Engineer: The target is a periplasmic divalent cation tolerance protein from Stakelama, and the site spans helices, strands and loops. The binder is a nanobody, numbered sequentially rather than by an antibody scheme.

Target: MSDTMMLVHTTFPDAATAKAVARELVEARFAACANVMAPCQSIYHWQDGIAEDPEVPVLFKTAIPLTDRLCARLTALHPYDVPVIEHWIAHAAPPAIAWVHASTGA

Starting binder: QVQLQESGGGLVQAGGSLRLSCAASGTDISLATAGWYRQAPGKEREFVATINTRDIIIYADSVKGRFTISRDNAKNTVYLQMNSLKPEDTAVYYCAVLDSESRLRKYWGQGTQVTVSS

Analyst: Every structure and outcome here is a computed prediction, untested by experiment. The starting binder has no reliable placement on the target. Each step modifies the running best, and only improvements carry forward.

Engineer: True or false: L104H/K106Q, in CDR3, binds about as well as the start?

Analyst: False; predicted binding is far better, making this the running best. Binder His104 nestles against target Tyr44, Asp53, Glu55 and Tyr80, with a hydrogen bond to Glu55 that leucine's side chain cannot make. Binder Gln106 rests on target Pro13. Either swap could supply the gain.

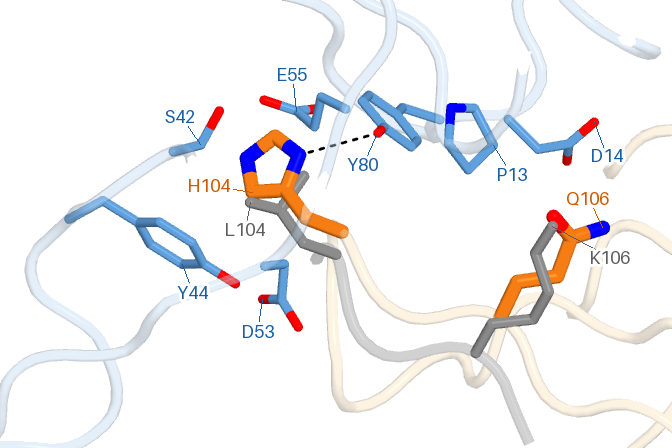
L104H/K106Q, with old side chains gray, new ones orange, and target residues including Pro13, Tyr44 and Glu55 blue. These views use one predicted model apiece and draw its polar contacts as dashes; some don't hold up in repeat predictions, and the text doesn't count them.

Engineer: Does L98F/S102N, also in CDR3, make association less stable?

Analyst: Yes, much less, in the prediction. Binder Leu98 lies against target Pro79 and Tyr80, while binder Ser102 grazes target Trp46. The variant has no dependable placement, perhaps because larger side chains crowd the interface.

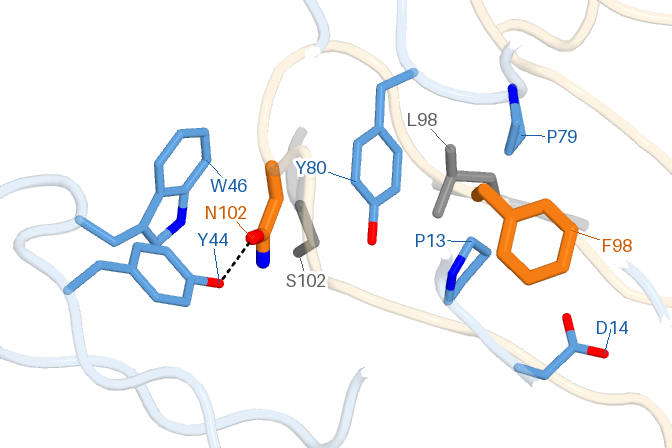
L98F/S102N with target Trp46, Pro79 and Tyr80.

Engineer: How would T53P/R54H, in CDR2, change the interaction?

Analyst: It is predicted to weaken greatly. Binder Thr53 hydrogen-bonds to target Asp81, and binder Arg54 to the target backbone at Thr75, Ala76, His78 and Tyr80. Proline lacks the hydroxyl and histidine the reach, which may explain why docking becomes uncertain.

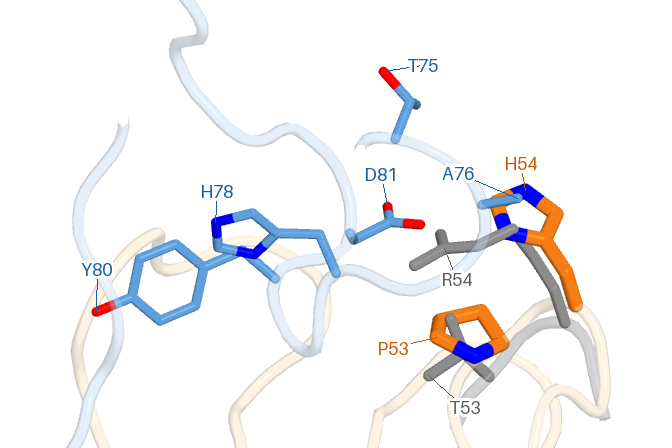
T53P/R54H with target Thr75, Ala76, His78, Tyr80 and Asp81.

Engineer: Would you expect I56L/R103W to destabilise the complex?

Analyst: Yes, I expect severe destabilisation. The binder's Ile56, in CDR2, touches target Leu77, and its Arg103, in CDR3, leans on target Trp46. Both replacements are hydrophobic, like those partners, yet no convincing arrangement emerges.

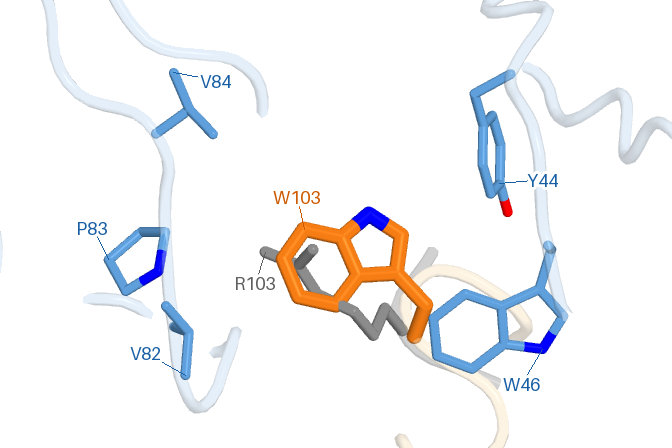
R103W with target Tyr44, Trp46 and Val82.

Engineer: Is it true that L98R/R105G binds about as well as the running best?

Analyst: No, modelled binding is far worse, with no settled position. Arginine puts charge where binder Leu98 meets target Pro79 and Tyr80. Glycine removes binder Arg105's faint contact with target Asp53 and may loosen CDR3.

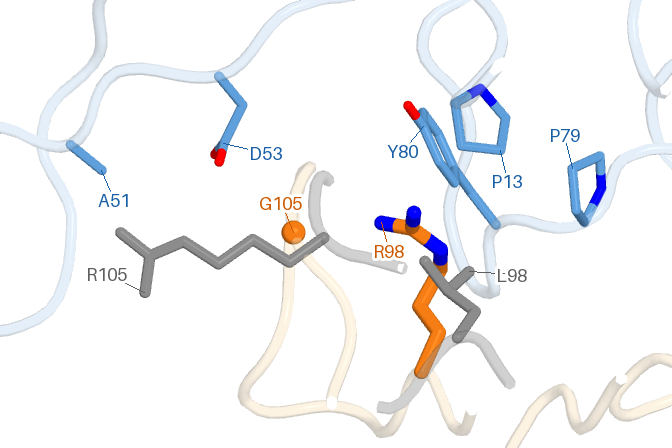
L98R/R105G with target Asp53, Pro79 and Tyr80.

Engineer: Does N52R/I58L, in CDR2, make association less stable?

Analyst: No, predicted stability is about the same, so neither swap is kept. Binder Asn52 hydrogen-bonds to the target backbone at Ala76; arginine also reaches Thr75 and His78. Binder residue 58 shifts from target Leu77 to Ala20, Val21 and Glu24. Losses may offset this: the binder's Thr53 releases target Asp81, its Arg54 loses bonds to target Thr75 and Ala76, and its Asp61 nears the like-charged target Glu24.

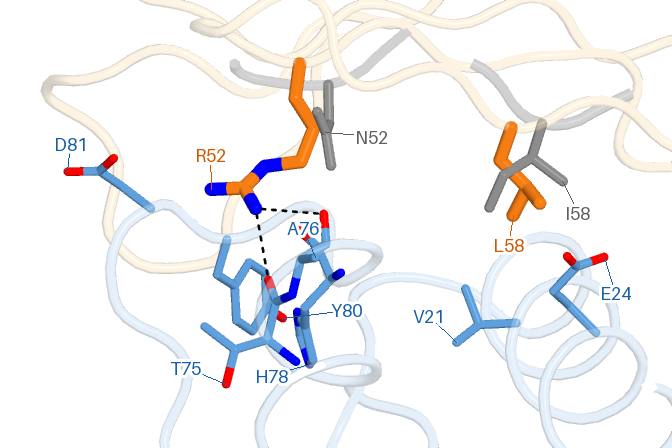
N52R/I58L with target Val21, Glu24, Thr75, Ala76 and His78.

Engineer: How would R103Y change the interaction?

Analyst: It would weaken it sharply, by prediction. Binder Arg103 lies on target Trp46, possibly helped by attraction between its positive charge and the aromatic ring. Neutral tyrosine leaves the binder without a clear placement.

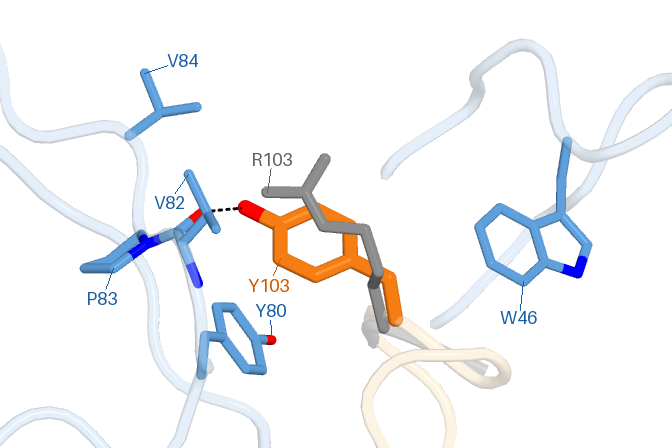
R103Y with target Trp46, Tyr80 and Val82.

Engineer: Would you expect R103I to destabilise the complex?

Analyst: Yes, the predicted loss is large, and docking becomes unreliable. Hydrophobicity alone apparently cannot replace binder Arg103 against target Trp46.

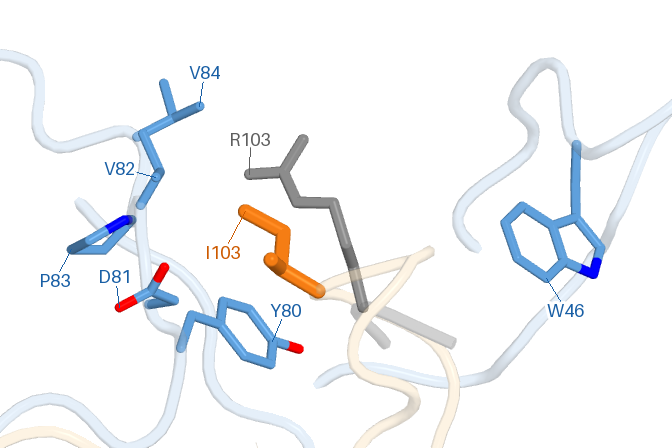
R103I with target Trp46, Asp81 and Val82.

Engineer: True or false: T53Y leaves binding about equal?

Analyst: False; computed binding is far worse, with no trustworthy arrangement. Tyrosine retains a hydroxyl, but its bulky ring probably cannot fit where binder Thr53 bonds to target Asp81.

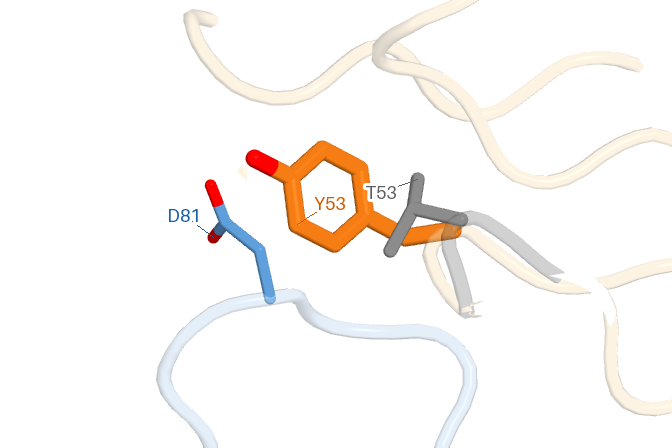
T53Y with target Asp81.

Engineer: Does R103Y/R105P make association less stable?

Analyst: Yes, far less stable in the prediction, and the placement is doubtful. The binder gives up the arginines touching target Trp46 and brushing target Asp53. R103Y is already damaging alone, so proline's share is unknown.

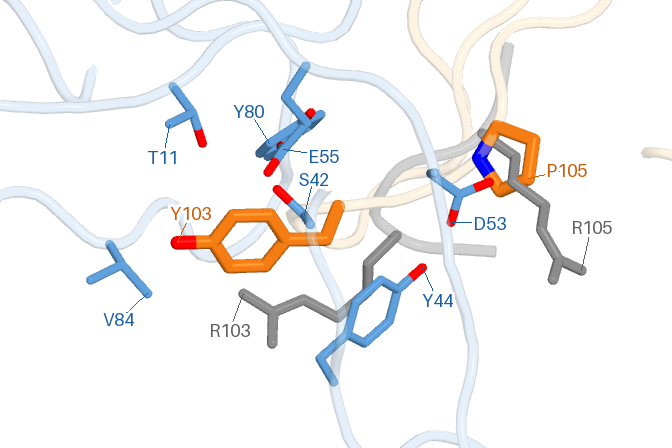
R103Y/R105P overlaid on the earlier design's pose, with target Tyr44, Asp53 and Glu55.

Engineer: How would T53S change the interaction?

Analyst: It is predicted to weaken it. Binder Ser53 keeps the hydrogen bond to target Asp81, so the contacts don't explain this. Threonine's extra methyl might help orient the hydroxyl.

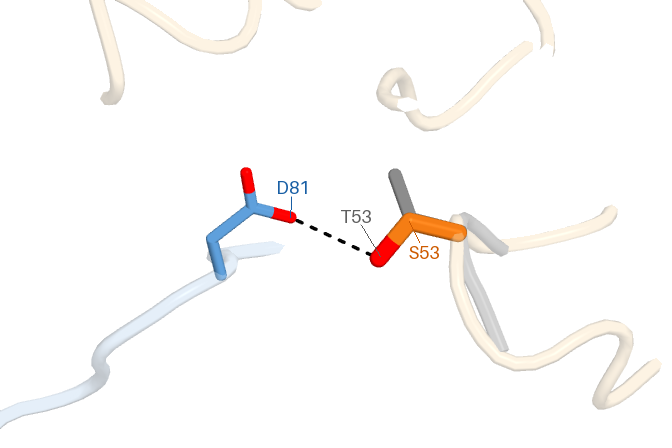
T53S with target Asp81.

Engineer: Would you expect L98Y/R103Y to destabilise the complex?

Analyst: Yes, I expect a much less stable complex. Tyrosines replace binder Leu98, on target Pro79 and Tyr80, and binder Arg103, on target Trp46, and no clear docking remains. With R103Y present, L98Y cannot be judged separately.

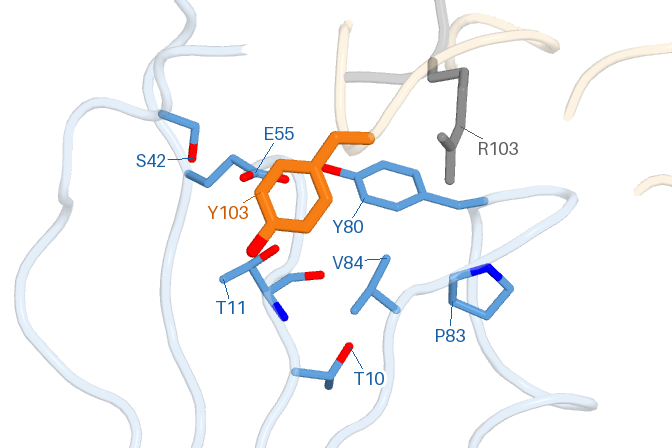
R103Y overlaid on the earlier design's pose, with target Glu55, Tyr80 and Val84.

Engineer: Suppose I claim that D55G/I56T, in CDR2, and the running best bind about equally.

Analyst: False; the variant is predicted to bind better and becomes the running best. Binder residue 55 makes no lasting contact before or after. Binder Thr56 still touches target Leu77, and now also rests on target Ala76 and hydrogen-bonds to its backbone. Elsewhere, binder Gln106 gains a bond to target Asp14, while binder Arg54 loses its bond to target Ala76. Threonine's mix of methyl and hydroxyl plausibly suits this spot, though glycine may help the loop turn.

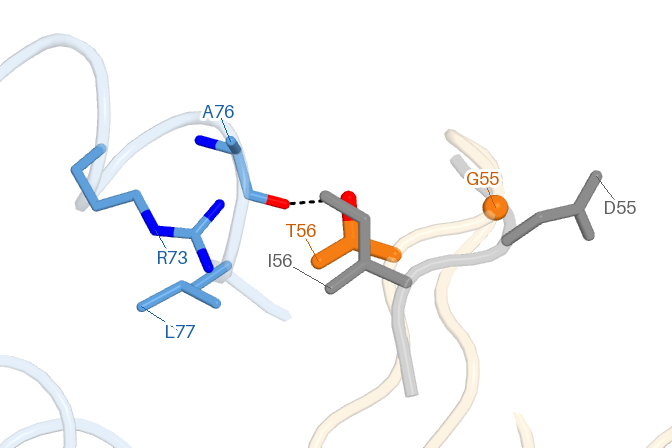
D55G/I56T with target Arg73, Ala76 and Leu77.

Engineer: Does T53S/R103P make association less stable?

Analyst: Yes, modelled stability falls. Binder Ser53 still bonds to target Asp81. In the running best, binder Arg103 touches target Tyr44 and Trp46 and bonds to the target's Val82 backbone; proline keeps only Trp46. Binder Leu98 gains contact with target Pro13. T53S alone also hurts, so proline's cost is unclear.

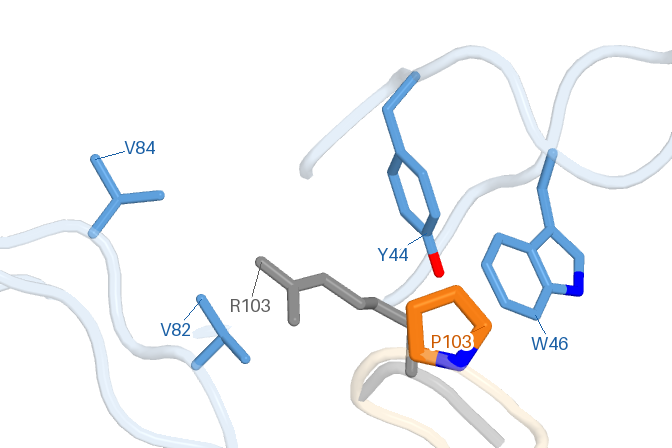
R103P with target Tyr44, Trp46 and Val82.

Engineer: How would T33P/L98I change the interaction?

Analyst: The prediction is a far weaker interaction of uncertain geometry. Binder Thr33, in CDR1, sits on target Pro79 and hydrogen-bonds to its backbone, whereas proline has no donor. Isoleucine branches earlier than binder Leu98 and may fit target Pro79 and Tyr80 poorly.

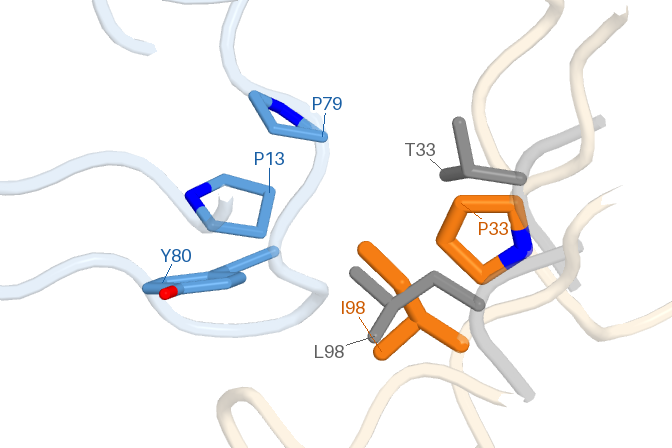
T33P/L98I with target Pro13, Pro79 and Tyr80.

Engineer: Would you expect N52P/R103I to destabilise the complex?

Analyst: Yes, heavily, in the prediction, leaving no reliable placement. Proline cannot donate binder Asn52's hydrogen bonds to the target backbone at Ala76 and His78. R103I, damaging alone earlier, also removes the arginine meeting target Tyr44, Trp46 and Val82.

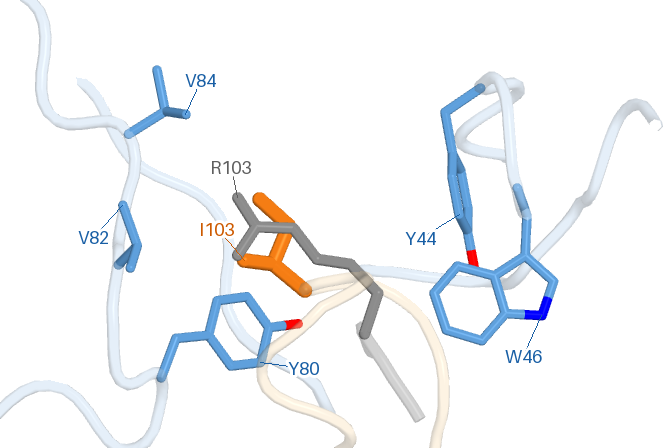
R103I with target Tyr44, Trp46 and Val82.

Engineer: True or false: I58L alone leaves binding about equal?

Analyst: False; predicted binding improves, and the swap is kept. Binder Ile58 touches target Leu77, whereas leucine lies along the target helix at Ala20, Val21 and Glu24, probably a better match in shape. N52R may mask this benefit in the earlier pairing, though the background differs too.

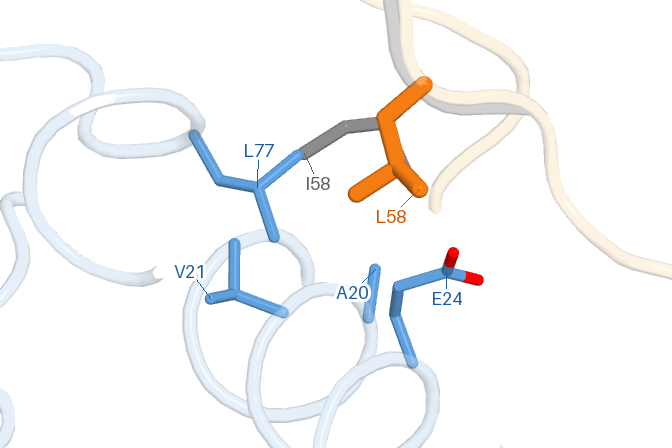
I58L with target Ala20, Val21, Glu24 and Leu77.

Engineer: Does N52R/R105G make association less stable?

Analyst: Yes, computed stability drops steeply, and docking is unresolved. Binder Asn52 bonds to the target backbone at Ala76 and His78, and binder Arg105 now forms a salt bridge with target Asp53. The earlier N52R pairing is tolerated, which casts suspicion on glycine, but neither swap is isolated.

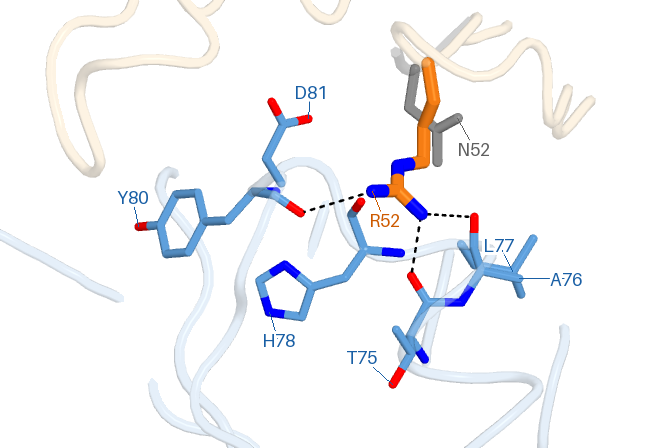
N52R with target Thr75, Ala76 and His78.

Engineer: Which design is best overall?

Analyst: The one carrying D55G/I56T/I58L/L104H/K106Q, predicted to bind far better than the start, with a confidently modelled interface.

Final binder: QVQLQESGGGLVQAGGSLRLSCAASGTDISLATAGWYRQAPGKEREFVATINTRGTILYADSVKGRFTISRDNAKNTVYLQMNSLKPEDTAVYYCAVLDSESRHRQYWGQGTQVTVSS

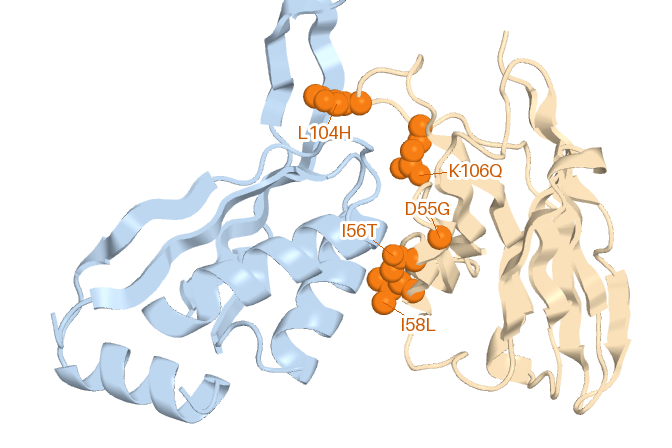
The whole final complex, target pale blue and binder pale orange, with side chains that differ from the start as orange spheres.

Engineer: What does this target want from a binder?

Analyst: The predictions favor hydrogen-bond donors along target Thr75 to Asp81, much of it engaged through backbone: binder Thr33, Asn52, Thr53, Arg54 and Thr56. They favor leucines at binder 58, against the helix, and 98, against target Pro79 and Tyr80. Across the target's aromatic and acidic strands, they favor binder Arg103, His104 and Arg105, with binder Gln106 on target Pro13. The binder's framework adds Tyr37 and Phe47 against the helix, and salt bridges from its Glu44 and Lys64 to target Lys19 and Glu24, respectively.

Single swaps argue against tyrosine or isoleucine at binder 103, and tyrosine or serine at 53. Paired swaps suggest, less firmly, avoiding prolines at the hydrogen-bonding positions and replacements for binder Leu98 or Arg105.